The target is the Letm1 ribosome-binding domain of YLH47, a mitochondrial LETM1 domain-containing protein from Saccharomyces cerevisiae.

Target sequence: KLENLRNTRKLMSEIIKNNKSHFKPNNISEEQKALFNRFYTHVRATGVPESRQQLIEVARLFTDDTVLDNVTRPYLIALAKYMNLQPFGTDVMLRYRIRYKMLELKKDDLSIYYEDAEQLSLSELKTACASRGIRSVDVEPSVLYSNLRLWLNMRLKDKIPSTLLIMATAYNYGNVQSKESLYDALCDVLIGIPD

Starting sequence of the 94-residue minibinder: SRREERRRYMARALELVRELIRRAGGSPEKLEGLRDLLALFEQAEREGGLSPDFRRRFDEFYFRIWKEGLLDDEELRIFDRALEAFFRAVFMED

A model of the two together, with the target as the first chain:
Amino acid sequence: KLENLRNTRKLMSEIIKNNKSHFKPNNISEEQKALFNRFYTHVRATGVPESRQQLIEVARLFTDDTVLDNVTRPYLIALAKYMNLQPFGTDVMLRYRIRYKMLELKKDDLSIYYEDAEQLSLSELKTACASRGIRSVDVEPSVLYSNLRLWLNMRLKDKIPSTLLIMATAYNYGNVQSKESLYDALCDVLIGIPD
Amino acid sequence: SRREERRRYMARALELVRELIRRAGGSPEKLEGLRDLLALFEQAEREGGLSPDFRRRFDEFYFRIWKEGLLDDEELRIFDRALEAFFRAVFMED
Repeated sequence: KLENLRNTRKLMSEIIKNNKSHFKPNNISEEQKALFNRFYTHVRATGVPESRQQLIEVARLFTDDTVLDNVTRPYLIALAKYMNLQPFGTDVMLRYRIRYKMLELKKDDLSIYYEDAEQLSLSELKTACASRGIRSVDVEPSVLYSNLRLWLNMRLKDKIPSTLLIMATAYNYGNVQSKESLYDALCDVLIGIPD
Repeated sequence: SRREERRRYMARALELVRELIRRAGGSPEKLEGLRDLLALFEQAEREGGLSPDFRRRFDEFYFRIWKEGLLDDEELRIFDRALEAFFRAVFMED
């Protein structure tokens, strides 16, 4: 059963990676549109954002509603399966389950963050990673801790929208050997489709 | 404001569930479930959020719709709109 969940997450990660739609923020000012366009043009030209701060500011232009409204039903199903959620029902129900899961995780994120993640046992650390979709099988404990801490910083300090963070996490799932930060994955998710 | 927008979404959700109840006519099965749904939404409005048992109660109702074909196609469209409004209200960040 654990092996089946791992294989399902690996498959779902590939579905998410192959999504070619880029995300478009809405209900933003002209200045914010310029910020997004500058980011998009620069990453298309160079492969990287101008800075990590630029990436963070662009990601914060989105809400979870706009992110989830921008993805297709196959993507929603893949994301639900990735998070071990029921993958049936309407698009509205799929979005609800994802949003509710992120609400539950935020409460847990706050608890871990303020009680110090370093005090987690190996078992608790694996559980925390697994519930967030962070690869926890065949991963060294120091890497588990590093990945969880990065999730916490991006969620709680950078205030990256939950759905983008999950998508970035899923993007990295099948790429365990990479030294790429979760920030690099976030950039790839936001850019989405080649022209 | 966000508070006013949240109230508008909630009011829309409640109105759509009440419409479903009116459409149910005399069907005891539909009325029982839809009144439970309305009570669930009204509780969320009063309490300003989802109760601890919301997931269990809502998922039981939704499973009946999915498995038992409780609502027809038109009712399902109204139901889906009610859910969308409700979830936008309860998950809206301050």

The target's site centers on a helix bearing Val92, Met93, Arg95, Tyr96, Arg97, Arg99, Tyr100 and Leu103. It also includes the loop residues Gln86, Phe88, Gly89 and Thr90, and a charged helical patch of Asp64, Asp65, Asp69 and Arg73.

All structures and binding outcomes here are computed predictions, with nothing measured in an assay. Each variant is made from and compared with the template, the best design so far, which is initially the starting sequence.

## Variant 1

What do Y62L in binder helix 3 and D80G in helix 4 do together?

Result: Predicted binding is reduced. Leu62 keeps the contact with target Met93 and adds Tyr96, but Gly80 loses the aspartate's hydrogen bond to target Thr90 and only grazes Val92. That loss is a plausible cause, though neither edit is tested alone.

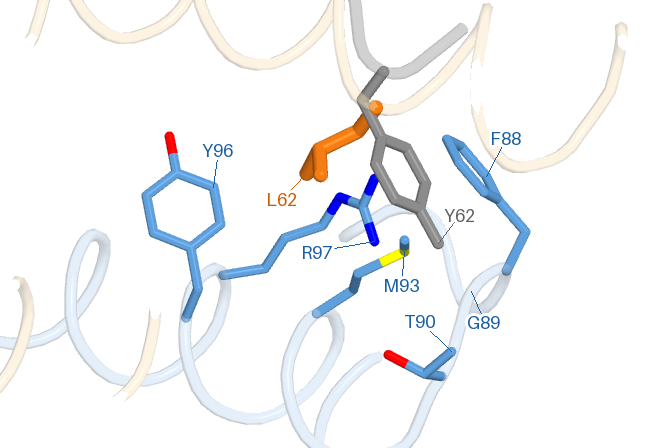
Y62L near target Met93 and Tyr96, with the old side chain gray, the new one orange and target residues blue. Only one of the repeated predictions is pictured each time, with dashes for its possible hydrogen bonds; the discussion ignores those that don't recur across predictions.

## Variant 2

How does helix 3 respond to R55H and Y62Q?

Result: Predicted binding is about unchanged. His55 gives up arginine's salt bridge to target Glu104 for a hydrogen bond to Tyr96. Gln62 stays against target Met93 and hydrogen-bonds to Arg97. Gains and losses may cancel.

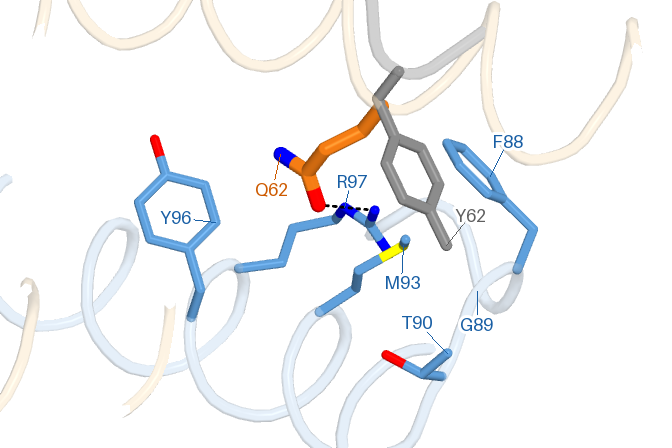
Y62Q beside target Met93, Tyr96 and Arg97.

## Variant 3

What follows from L50F, in a binder loop, plus R55Q?

Result: Computed binding holds roughly level. Leu50 touches target Tyr100, and the larger Phe50 also reaches Tyr96 and Leu103. Gln55 exchanges the salt bridge to target Glu104 for a hydrogen bond to Tyr96.

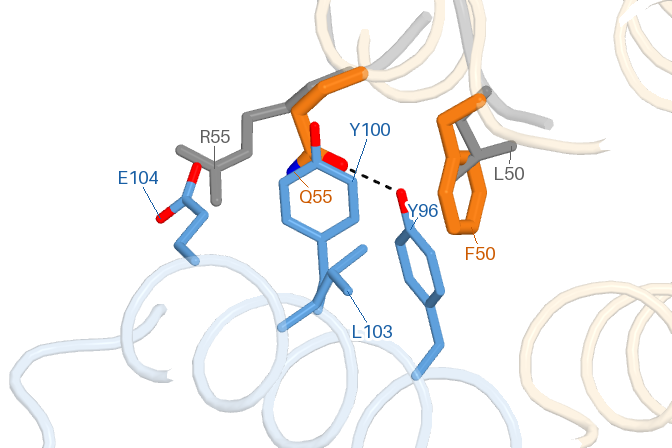
L50F and R55Q with target Tyr96, Tyr100, Leu103 and Glu104.

## Variant 4

Do E47D in helix 2 and W66Y in helix 3 matter?

Result: The prediction hardly moves. Binder position 47 has no lasting target contact either way. Trp66 lies against target Phe88 and Gly89, whereas the smaller Tyr66 just brushes Thr90. The contacts do not explain why this loss is tolerated.

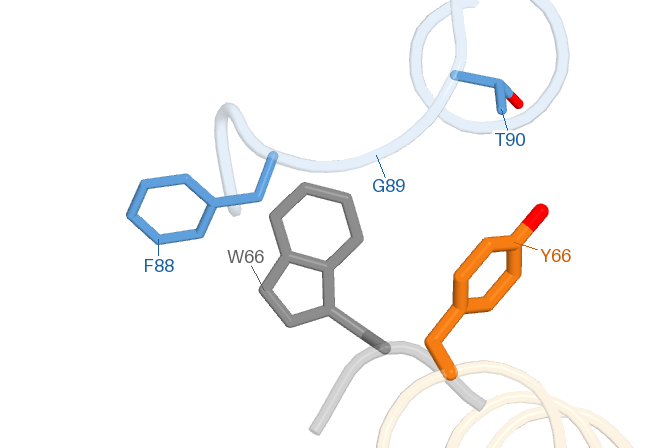
W66Y next to target Phe88, Gly89 and Thr90.

## Variant 5

What happens with D80V and E84Y in helix 4?

Result: Computed binding goes down sharply, and the binder cannot be placed reliably. In the template both acids touch target Val92, and binder Asp80 hydrogen-bonds to target Thr90. Valine's side chain cannot make that bond and tyrosine adds bulk, so either edit could be responsible.

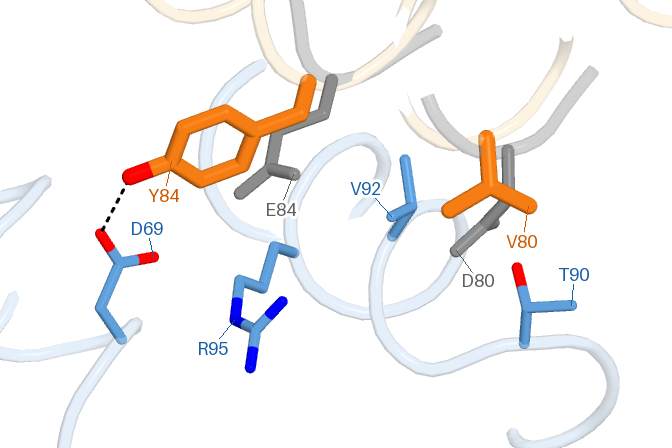
D80V and E84Y with target Asp69, Thr90, Val92 and Arg95.

## Variant 6

How do Y62S and D80Y fare?

Result: They are predicted to impair binding severely, leaving the binding mode uncertain. Ser62 may be too short to reach target Met93 as tyrosine does, and a ring at binder position 80 may not fit beside target Thr90.

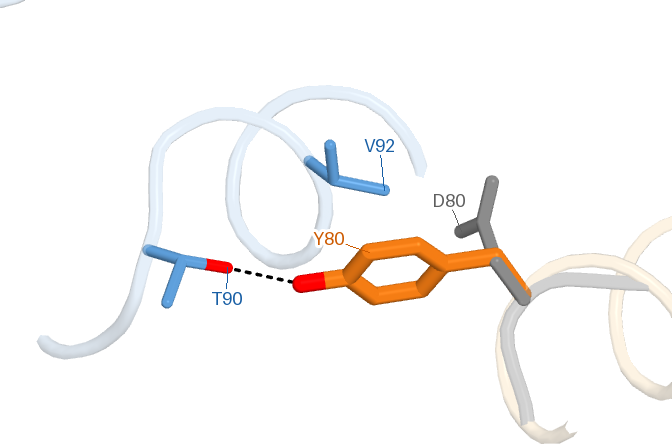
D80Y with target Thr90 and Val92, the old binder laid onto the new pose.

## Variant 7

What is the effect of G25E in a loop, D36E in helix 2 and Y62M?

Result: Predicted binding stays much the same. Binder positions 25 and 36 make no stable target contact. The flexible Met62 extends the contact with target Met93 to Tyr96 and Arg97, perhaps offset by binder Arg88 losing its salt bridge to target Asp65.

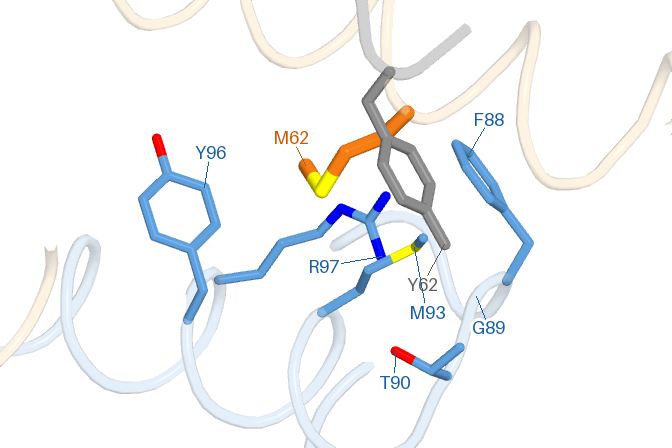
Y62M beside target Met93, Tyr96 and Arg97.

## Variant 8

What about F58I and D59L in helix 3, with M92R in a loop?

Result: These edits are expected to hurt binding. Phe58 rests on target Met93 and Tyr96, while Ile58 scarcely reaches Met93. Leu59 meets target Gln86, and binder Arg92 finds no lasting partner. The binder shifts, possibly because the aromatic ring is gone.

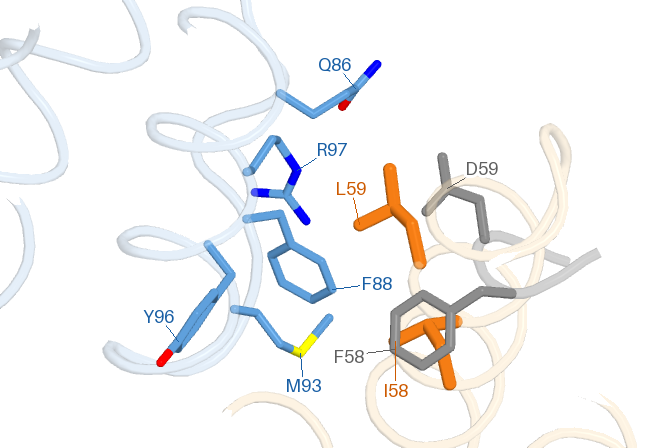
F58I and D59L with target Gln86, Met93 and Tyr96.

## Variant 9

Where do R55Y and D80Y take the design?

Result: Predicted binding is greatly reduced, with no dependable docking. The edits remove the side chains that bond to target Glu104 and Thr90. Variants 2 and 3 tolerate losing the Glu104 bridge, so suspicion falls on D80Y.

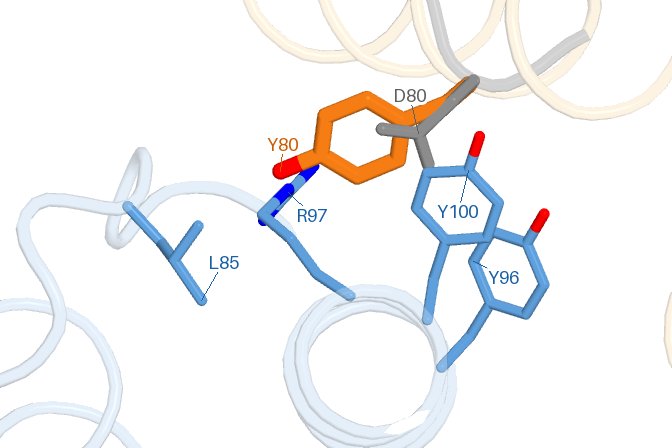
D80Y with target Tyr96, Arg97 and Tyr100, the old binder superimposed on the new pose.

## Variant 10

How does R55N combine with R88Y in helix 4?

Result: Computed binding drops steeply, and the binder's placement becomes uncertain. The template's Arg55 pairs with target Glu104, and its Arg88 with target Asp65 and Asp69. Neither neutral replacement can form a salt bridge, which may explain the drop.

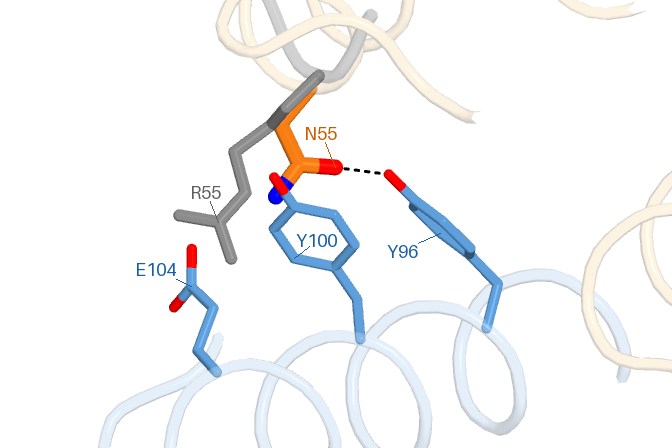
R55N with target Tyr96, Tyr100 and Glu104.

## Variant 11

What do D59M, Y62Q and F63R do along helix 3?

Result: Predicted binding is improved, and this becomes the template. Asp59 only skims target Tyr96, and binder Phe63 has no steady partner, but all three new side chains meet target Phe88. Met59 also touches target Arg97, to which binder Gln62 hydrogen-bonds. Covering the target's ring with flexible side chains plausibly helps, though no edit is isolated.

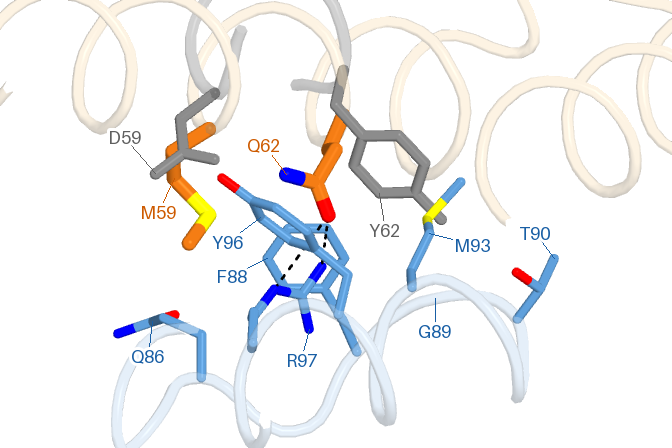
D59M and Y62Q with target Phe88, Met93 and Arg97.

## Variant 12

Do F58L and Q62E alter the prediction?

Result: Computed binding is essentially unchanged. Leu58 loses phenylalanine's contact with target Tyr96, while binder Glu62 turns the hydrogen bond to target Arg97 into a salt bridge. One may compensate for the other.

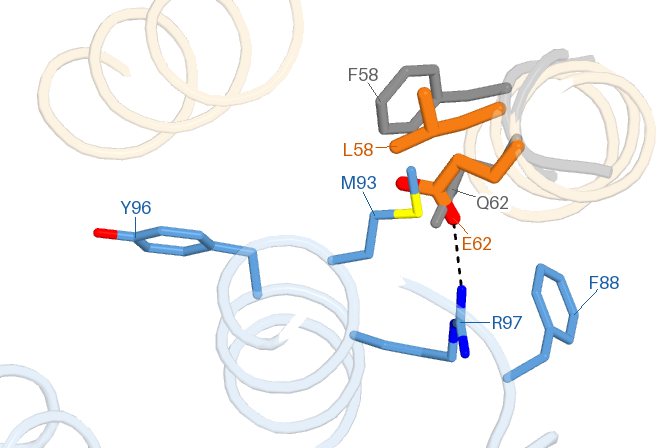
F58L and Q62E near target Tyr96 and Arg97.

## Variant 13

What comes of F58L, D80Y and the helix 4 edit F87V?

Result: The combination is expected to hurt binding badly, and no trustworthy complex emerges. Valine may cover less of target Val92, Arg95 and Tyr96 than binder Phe87 does. D80Y again removes the hydrogen-bond partner of target Thr90, making it a likely contributor.

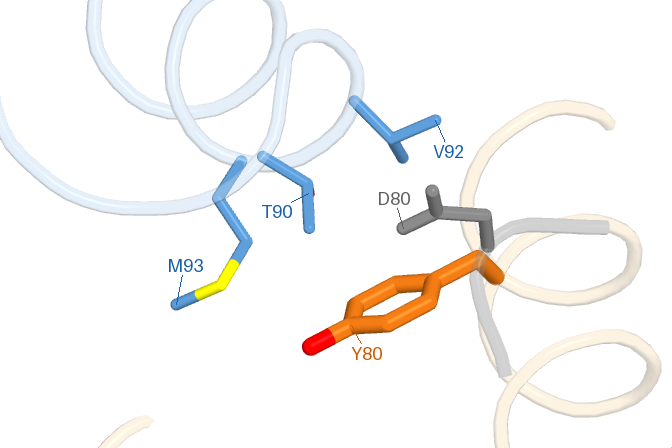
D80Y with target Thr90, Val92 and Met93.

## Variant 14

How do R55H and K67F in helix 3 compare with the template?

Result: Computed binding goes up slightly, and both edits are carried forward. His55 trades the bridge to target Glu104 for a hydrogen bond and packing with Tyr96. Unlike lysine, Phe67 settles against target Phe88. Either aromatic contact could supply the small gain.

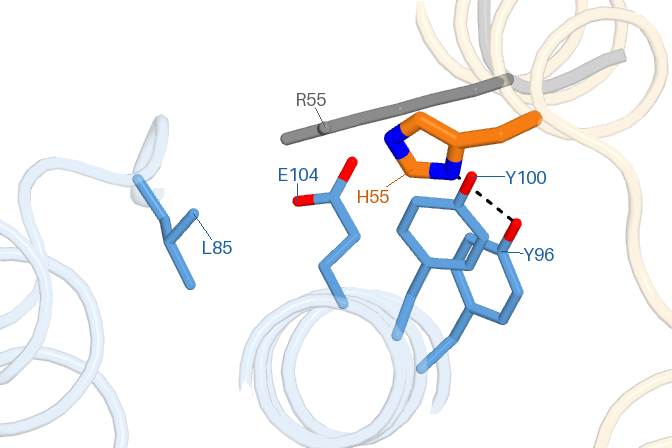
R55H beside target Tyr96, Tyr100 and Glu104.

## Variant 15

What happens when E42Q in helix 2 accompanies F87I?

Result: The pair is predicted to improve binding and joins the template. Binder position 42 has no steady target contact. Ile87 keeps target Arg95 and Tyr96 but releases Arg99, while binder Leu83 and Phe91 gain target Tyr96 and Tyr100, respectively. The smaller side chain may let its neighbors sit closer, although E42Q could also contribute.

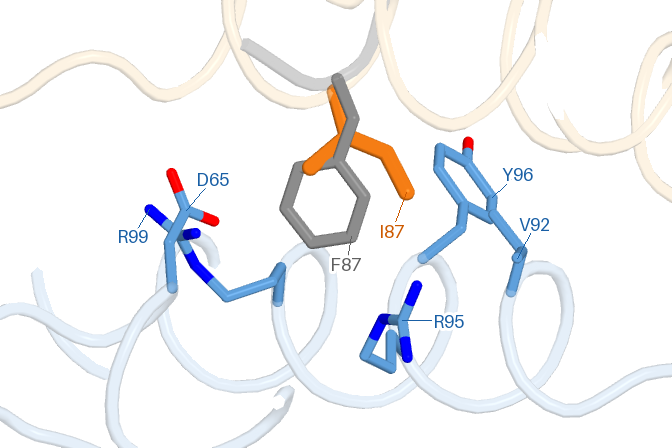
F87I with target Arg95, Tyr96 and Arg99.

## Variant 16

What does H55Y do alongside L76T in helix 4?

Result: Predicted binding is little changed, so the template stays. Tyr55 adds contact with target Arg97 but lacks histidine's hydrogen bond to Tyr96. Thr76 retains only a trace of leucine's contact with target Thr90. The changes may balance.

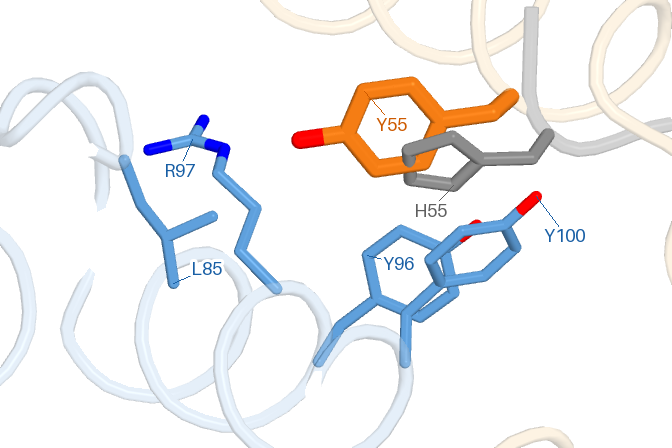
H55Y near target Tyr96, Arg97 and Tyr100.

## Variant 17

How does the design respond to Q62L and R63F?

Result: Computed binding remains about level, and neither edit is kept. Leu62 still touches target Met93, but the hydrogen bonds to target Arg97 and Gln86 vanish, along with most of these positions' contact with Phe88. Those bonds appear dispensable here, though a new salt bridge from binder Glu93 to target Arg155 may compensate.

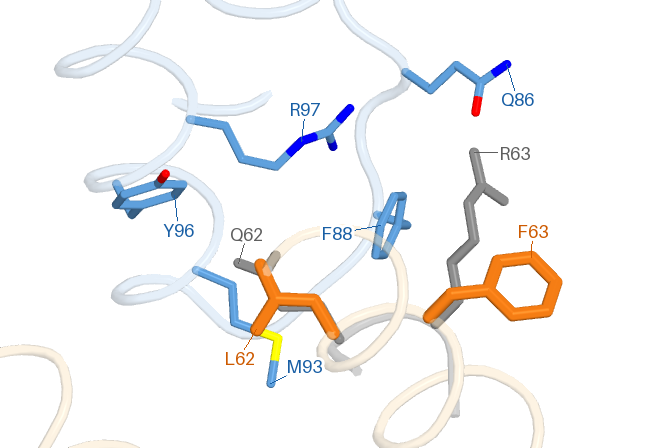
Q62L and R63F with target Gln86, Phe88, Met93 and Arg97.

## What the predictions favor

Variant 15 is the best overall, with predicted binding far superior to the start. It carries E42Q, R55H, D59M, Y62Q, F63R, K67F and F87I.

Final sequence: SRREERRRYMARALELVRELIRRAGGSPEKLEGLRDLLALFQQAEREGGLSPDFHRRFMEFQRRIWFEGLLDDEELRIFDRALEAFIRAVFMED

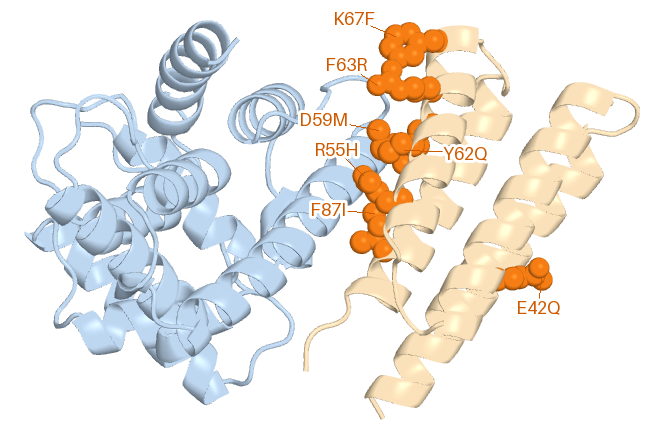
The final complex, with the target pale blue, the binder pale orange and side chains that differ from the start as orange spheres.

The predictions favor hydrophobic cover for target Tyr96 and Tyr100, supplied by binder Leu50, Phe54, Phe58, Leu83, Ile87 and Phe91, with His55 adding a hydrogen bond. They also favor long or aromatic side chains around target Phe88, as at binder positions 59, 63, 66 and 67. Binder position 62, facing target Met93, accepts glutamine, glutamate, methionine or leucine in at least one combination each, and position 55 is also fairly tolerant.

The polar residues to preserve are binder Asp80, a short hydrogen-bond acceptor for target Thr90, and binder Arg88, a positive charge facing target Asp69. Every variant replacing Asp80 has lower predicted binding, as does the only one replacing Arg88, although other edits are always present. On that evidence, the predictions favor avoiding glycine, valine or tyrosine at binder position 80, and an uncharged ring at binder position 88.